# Substitutions in a minibinder against a Roseobacteraceae ester cyclase

Target, the ester cyclase (possibly one domain of it): MAHGEAQIGPEGYLADYHRWRAAFPDGQVKVVNVITGGDGPDGWAVVEFLNRGTQTGPLHSTLGEFPRSGRRMEVRYCSVMRVQDGKVVEGRDYFDSASIARQLGLVD

Starting binder, 72 residues: FPRWLRLIAFSSFVAKRKDKNDKSNSKLLKLAKKHLDSFEELDEEKDEIDEEELEKRTDELIKEMFEVFMPQ

Backbone model:
Amino acid sequence: MAHGEAQIGPEGYLADYHRWRAAFPDGQVKVVNVITGGDGPDGWAVVEFLNRGTQTGPLHSTLGEFPRSGRRMEVRYCSVMRVQDGKVVEGRDYFDSASIARQLGLVD
Amino acid sequence: FPRWLRLIAFSSFVAKRKDKNDKSNSKLLKLAKKHLDSFEELDEEKDEIDEEELEKRTDELIKEMFEVFMPQ
């Protein structure tokens, strides 16, 4: 889907993390911007990341499985989250998946 | 693909708003911040970081952040 999936629990988040680490063992994330709105613990948070790494492991994705490419990836991510009672009750991630695929040689 | 990044993102947000008031989250936020900050300080701290211990702690960190930040 173009927006995020329904929440899948902590095991799903762990699986996402391990898939990322398997594909990009040198993977790094830098927070480049944090924007908040609303009062106190309720409101919205927008966080921009710079995500980079070298695909030295296999990539397991919804598009398929791709052997290591040895290519470097660098892409900006943006997460938009709604906060209620100190919890993230909604979230969406925006990123250029076509750019990722092109950088890693998955579609070209 | 990067859904676990929401947990890291939210911990950054919490650190900006609550760093002095929430002692129960202080240790968790320090660990989450280490992941975020290590990107900028990688060459200097990476030689001293116990990668095996960090990998062991990462599963616990993600579960802890999920329980603290996400609705049950």
């Amino acid at each position: 889907m173009a927006h995020g999936e329904a929440q899948i629990g902590p095991e799903g988040y762990l699986a996402d993390y391990h898939r990322w680490r398997a594909a990009f063992p040198d993977g790094q994330v830098k927070v480049v911007n944090v924007i908040t709105g609303g009062d106190g613990p309720d409101g919205w948070a927008v966080v921009e990341f710079l995500n980079r790494g070298t695909q030295t492991g296999p990539l397991h994705s919804t598009l398929g499985e791709f052997p290591r490419s040895g290519r470097r990836m660098e892409v900006r991510y943006c997460s938009v989250m709604r906060v209620q009672d100190g919890k993230v009750v909604e979230g969406r991630d925006y990123f250029d998946s076509a750019s990722i695929a092109r950088q890693l040689g998955l579609v070209d | 693909f990067p859904r676990w990044l929401r947990l890291i993102a939210f911990s950054s947000f919490v650190a900006k708003r609550k760093d002095k008031n929430d002692k129960s989250n202080s240790k968790l936020l320090k660990l989450a911040k280490k992941h975020l900050d290590s990107f900028e300080e990688l060459d200097e701290e990476k030689d001293e970081i116990d990668e095996e211990e960090l990998e062991k702690r990462t599963d616990e960190l993600i579960k802890e952040m999920f329980e603290v930040f996400m609705p049950q």

The site spanned the target's helical face around Y13, L14, Y17 and W20 and its strands bearing V47, F49, Y77 and M81. Binder helix 1 reached both surfaces, while helix 3 lay mainly against the helical face. All structures and changes in binding were computed rather than measured.

## Trial 1: F10N/F13N/M70G

The F10N/F13N/M70G variant was predicted to bind worse than the starting design. Binder F10 had rested on target M81, V83, G86 and V88, F13 on T36, A45 and V83, and M70 on Q7 and V88. No reliable pose emerged, but polar asparagines and a glycine would probably cover this largely nonpolar surface poorly.

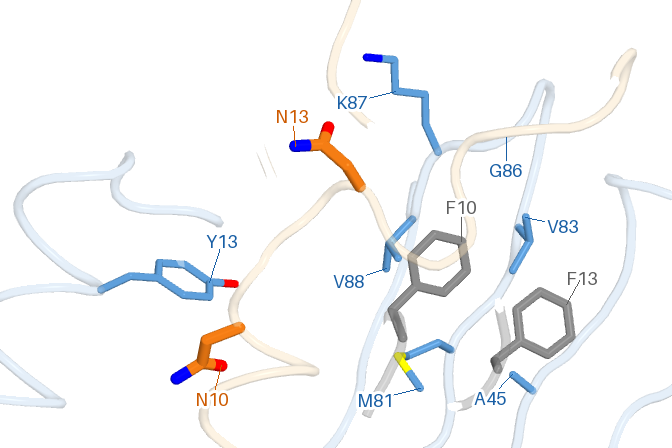
F10N/F13N overlaid on the earlier pose near target A45, M81, V83 and V88, with old side chains gray, new ones orange and target residues blue. Only one of the repeated predictions is pictured each time, with dashes for its possible hydrogen bonds; the text goes by what most predictions agree on, which may be fewer bonds.

## Trial 2: W4P/F66H/M70I

With W4P/F66H/M70I in place, the binder was expected to bind more weakly. W4 had lain against target D16, Y17 and W20, F66 against G9, P10 and Y13, and M70 against Q7 and V88. The new pose was uncertain. Proline removes a broad ring and can disturb a helix, making W4P a plausible but unisolated cause.

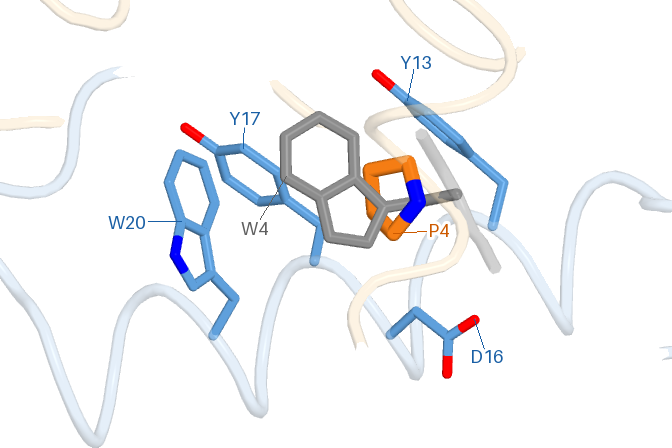
W4P beside target Y13, D16, Y17 and W20.

## Trial 3: F13T/K16F/D59M

Predicted binding with F13T/K16F/D59M worsened, and the variant could not be placed reliably. Threonine offered less surface than F13 to target T36, A45 and V83, and methionine could not repeat D59's hydrogen bond to target H18. K16 had touched target V34. Any of these substitutions might have contributed.

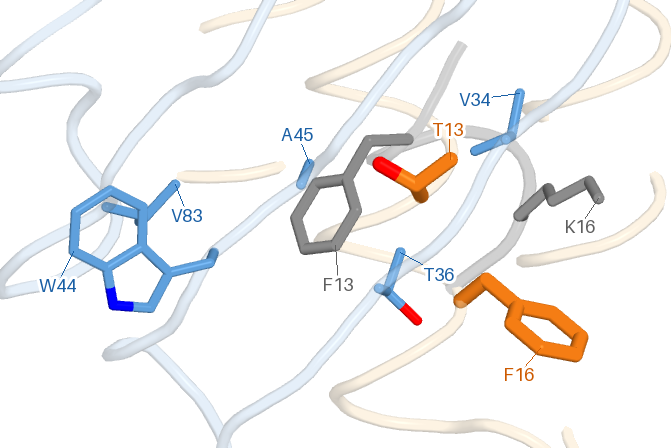
F13T/K16F near target V34, T36, A45 and V83.

## Trial 4: R6Y/F10L/E55I

The R6Y/F10L/E55I variant bound worse in the prediction. R6 had formed a salt bridge with target D93 and a hydrogen bond to the G91 backbone, while E55 had paired with target R21. The pose was unresolved, but neutral replacements cannot keep those charge pairs. Leucine also shrank the side chain facing target M81, V83 and V88.

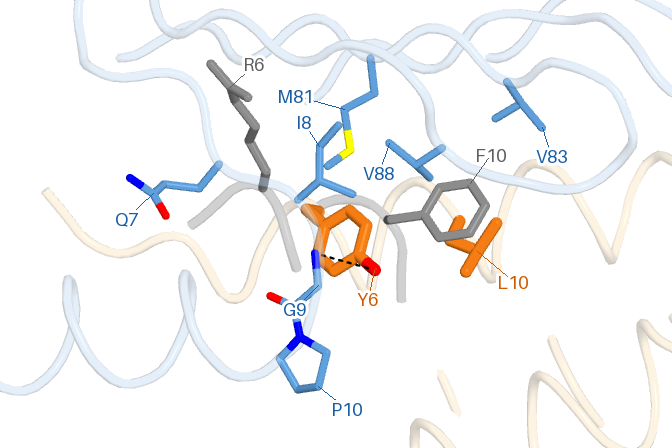
R6Y/F10L near target Q7, M81, V83 and V88.

## Trial 5: F39H/E40K/L42I

With F39H/E40K/L42I, modelled binding stayed about the same. These helix 2 positions had been peripheral: F39 grazed target Q28, and the others made no lasting contact. That may explain the tolerance, although the variant's pose was uncertain.

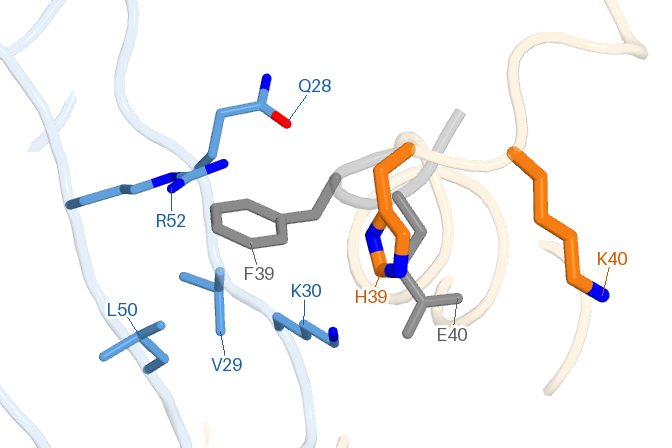
F39H/E40K overlaid on the earlier pose near target Q28, V29 and K30.

## Trial 6: F13L/F66M/F69Q

Predicted binding with F13L/F66M/F69Q declined, with no dependable pose. F13 had covered target T36, A45 and V83, and F66 had covered G9, P10 and Y13, so the smaller or more flexible replacements may have fitted less well. F69 had bonded to target V88 backbone to backbone, which glutamine could in principle also do.

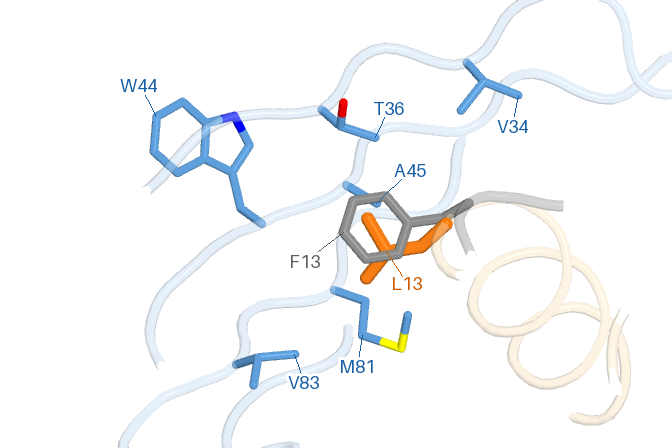
F13L near target T36, A45 and V83.

## Trial 7: F1Q/L7I/E40N

The F1Q/L7I/E40N variant was predicted to bind about as well as the starting design. F1 had touched target W20, L7 had touched Y13, and E40 had no stable partner. New contacts could not be assigned, but the result suggested that the terminal ring was dispensable and that isoleucine could stand in for L7.

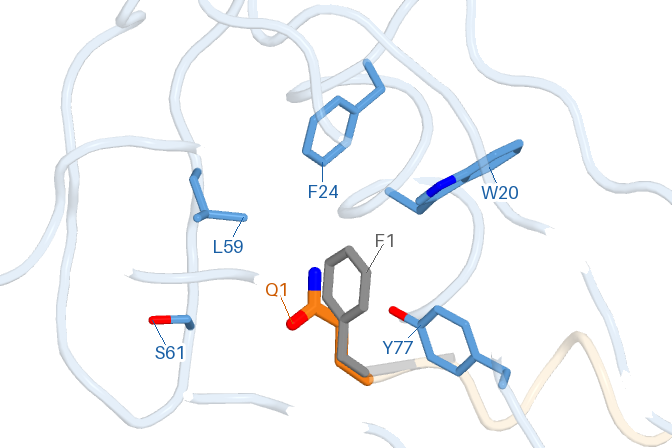
F1Q near target W20, F24 and L59.

## Trial 8: R17T/L36I/E40V

With R17T/L36I/E40V in place, computed binding was essentially unchanged. R17's hydrogen bond to the target G40 backbone disappeared, as did L36's faint contact with V29, and position 40 remained uninvolved. The hydrogen bond apparently added little, perhaps because water competes well at an exposed loop.

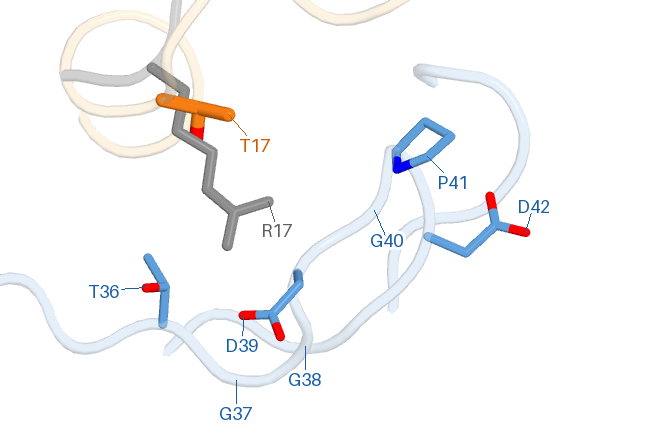
R17T beside the target stretch from T36 to D42.

## Trial 9: R6I/K18E/D59Q

Predicted binding with R6I/K18E/D59Q worsened. Isoleucine could reproduce neither R6's salt bridge to target D93 nor its hydrogen bond to G91. D59 had contacted target L14 and H18, while K18 had no regular partner. Losing the arginine was a likely cause, though no trustworthy pose supported this.

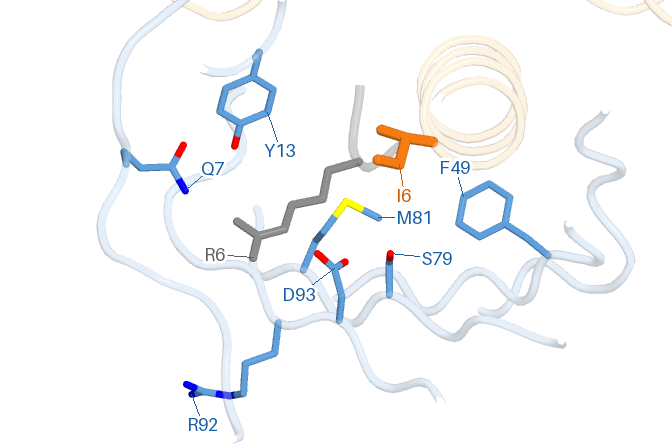
R6I overlaid on the earlier pose near target S79, M81 and D93.

## Trial 10: R6Y/L36Q

The R6Y/L36Q variant was expected to bind worse, and its placement was uncertain. L36 had only brushed target V29, which pointed again to the lost charge pair between R6 and target D93. An effect of glutamine on the binder's own fold could not be excluded.

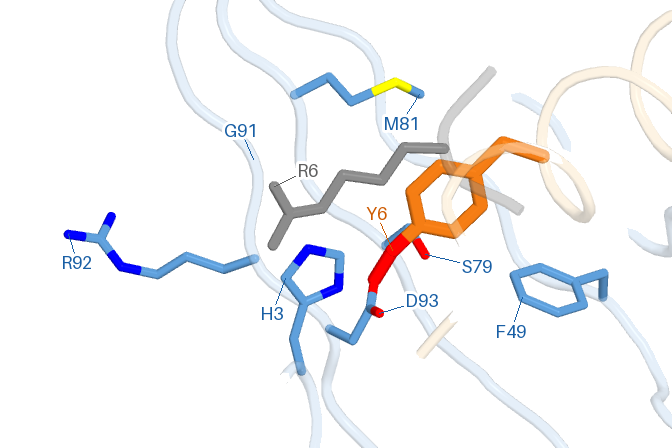
R6Y near target G91, R92 and D93.

## Trial 11: F1M/S24P/L42I

With F1M/S24P/L42I, the binder was predicted to bind about equally well. Of these positions, only F1 had consistently touched the target, at W20. The pose was unresolved, but the terminus again seemed not to need an aromatic ring.

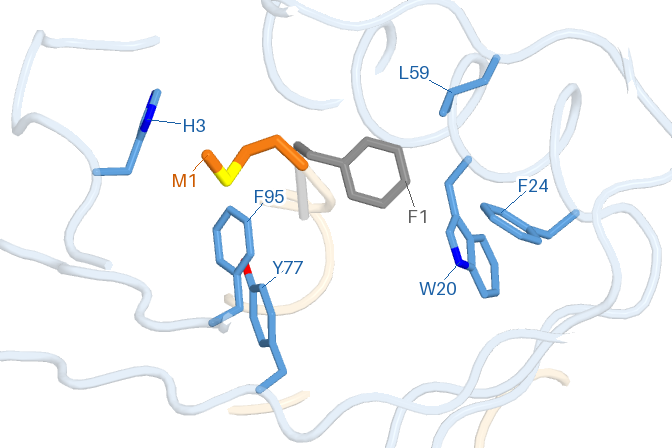
F1M near target W20, F24 and F95.

## Trial 12: P2I/L42S/F66Y

Modelled binding with P2I/L42S/F66Y weakened. P2 had sat against target Y77 and F66 against G9, P10 and Y13, while L42 had no persistent contact. Without a reliable pose, the loss could not be traced to the branched isoleucine, the added hydroxyl or a change within helix 2.

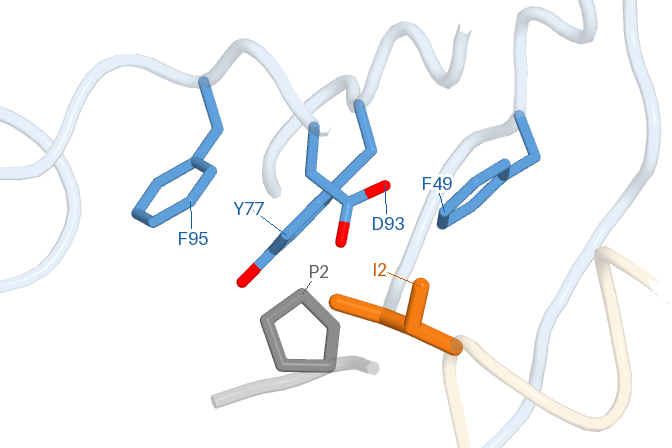
P2I near target F49, Y77, D93 and F95.

## Trial 13: S38N/D43Q

The S38N/D43Q variant was predicted to bind better and became the best design so far. Neither original residue had engaged the target steadily. N38 still did not, but Q43 lay against target Q28 and hydrogen-bonded to the V29 backbone. Glutamine is longer than aspartate and can donate hydrogen bonds, so it probably suited this strand, though the substitutions were not tested separately.

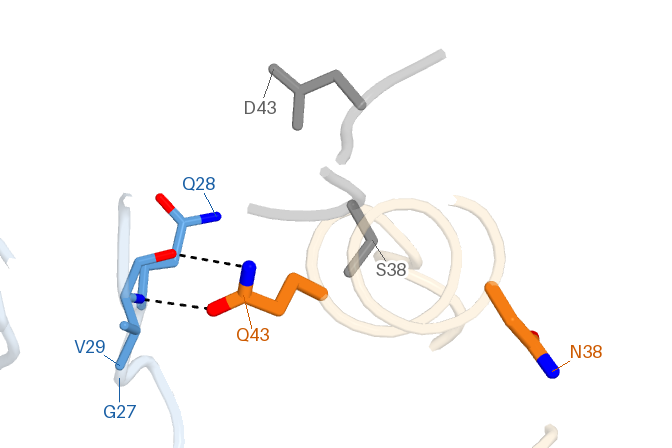
S38N/D43Q near target G27, Q28 and V29, with the old binder overlaid on the new pose.

## Trial 14: F1M/K46Q/T58M

With F1M/K46Q/T58M added, predicted binding was far better, and the variant became the best design so far. K46 had lacked a steady partner, whereas Q46 hydrogen-bonded to target R21 and the backbones of D26 and G27. A neutral amide that both donates and accepts plausibly suited this spot better than a positive charge near arginine.

M58 kept T58's contact with target Y17, and M1 only skimmed D16 and F95. Elsewhere, Q43 gained a backbone hydrogen bond to target Q28, while F10 lost contact with G86 and P71 with V88. Q46 offered the clearest explanation but was not isolated.

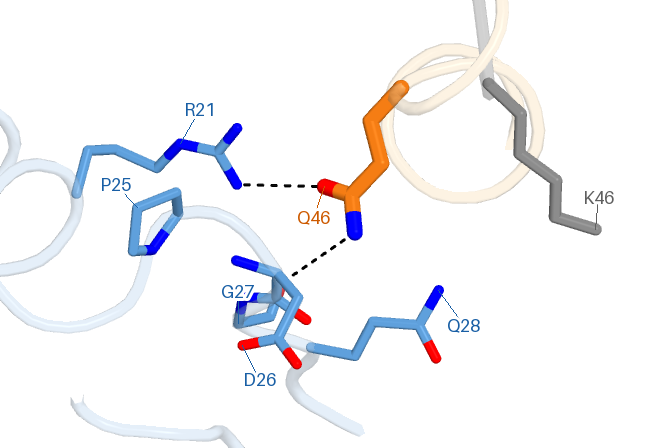
K46Q beside target R21, D26 and G27.

## Trial 15: E55D/D59E/M70I

Predicted binding with E55D/D59E/M70I held level, so these were not kept. E55 had by then rested on target H18; D55 added a hydrogen bond to Y17 and a salt bridge to R21. E59 retained the contacts with target L14 and H18, and I70 touched E5. However, Q46 lost its hydrogen bond to R21, so the new interactions may have been a trade.

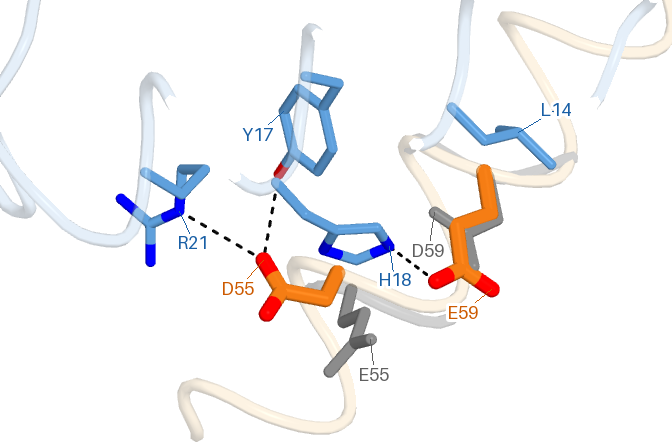
E55D/D59E beside target L14, Y17, H18 and R21.

## Trial 16: D59E/K63L/F66H

The D59E/K63L/F66H variant was computed to bind about as well as the best design so far and was set aside. E59 kept the hydrogen bond to target H18, L63 touched L14 as K63 had, and H66 covered G9, P10 and Y13 as F66 had. Histidine's flat ring apparently served here, suggesting that F66H alone did not explain trial 2.

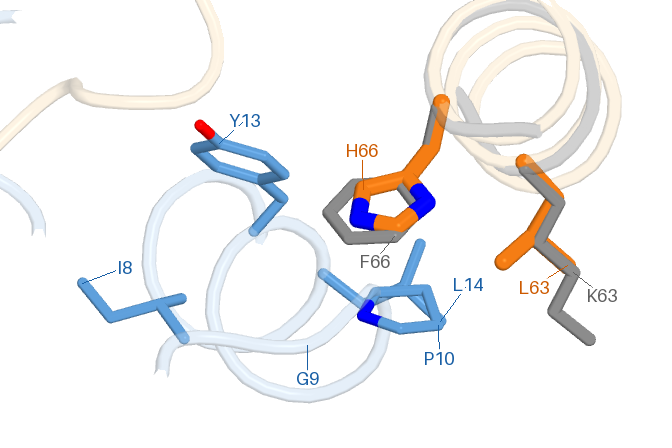
K63L/F66H near target G9, P10, Y13 and L14.

## Trial 17: P2W/D59E/M70W

With P2W/D59E/M70W in place, the binder was predicted to bind better, making it the best design so far. P2 had touched target Y77, D93 and F95. W2 reached W20, N51, M73, V75, Y77, F95 and I100 and made a backbone hydrogen bond to Y77, while binder M1 settled against target R19, W20 and F24.

W70 rested on target V88, which M70 had only grazed. E59 touched L14 but lost the H18 hydrogen bond. Filling a largely hydrophobic pocket with the W2 indole was the likeliest source of the gain, although W70 may have helped.

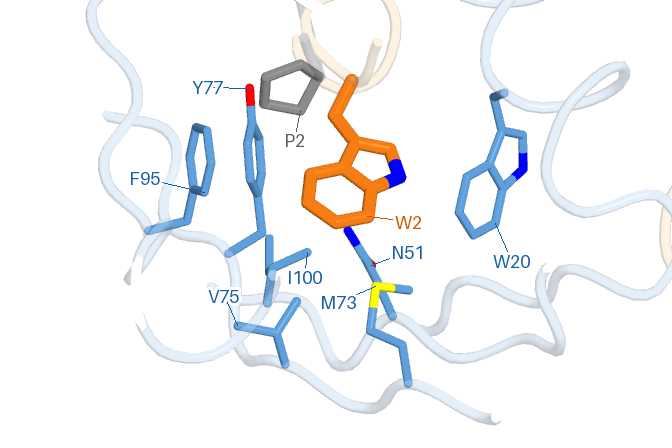
P2W among target W20, M73, V75, Y77, F95 and I100.

## Trial 18: F10A/E55D

Predicted binding with F10A/E55D held, and the pair was not adopted. A10 only skimmed target M81 and V88, and D55 lost E55's hydrogen bond to H18. New contacts from binder A9, F13 and R17 to target M81, G43 and T36, respectively, may have compensated. The F10 ring thus seemed dispensable in this background, which cautioned against blaming it for trials 1 and 4.

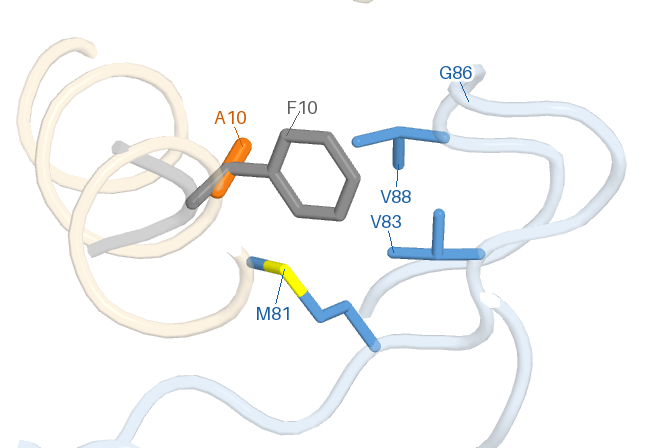
F10A near target M81, V83, G86 and V88.

## The final design

The best design overall came from trial 17 and carried F1M/P2W/S38N/D43Q/K46Q/T58M/D59E/M70W. It was predicted to bind far better than the start, with a confidently modelled interface.

Final sequence: MWRWLRLIAFSSFVAKRKDKNDKSNSKLLKLAKKHLDNFEELQEEQDEIDEEELEKRMEELIKEMFEVFWPQ

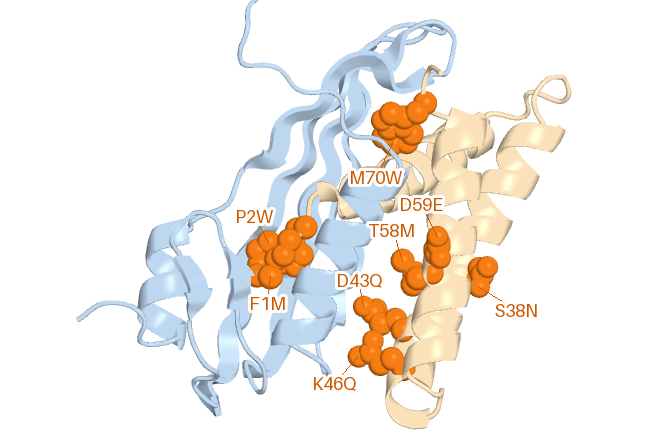
The final complex, with the target pale blue, the binder pale orange and side chains that differ from the start as orange spheres.

## What the predictions favor

The predictions favor a large aromatic at binder position 2, filling the pocket around target W20, Y77 and F95. Along helix 1, they favor keeping W4 against target Y17 and W20, R6 paired with D93, and F13 over T36, A45 and V83. On helix 2, they favor glutamines at 43 and 46, hydrogen-bonding to the target backbone around G27 and V29 and to R21. In the final model, binder M58, I62 and F66 covered the target's helical face, and the V68 and F69 backbones bonded to target K87 and V88.

The substitutions to avoid appear to be neutral residues at 6, smaller ones at 13 and proline at 4, each seen only in variants predicted to bind worse, though always alongside other substitutions. Positions 1 and 40 seemed permissive, and the later designs tolerated alanine at 10 or histidine at 66.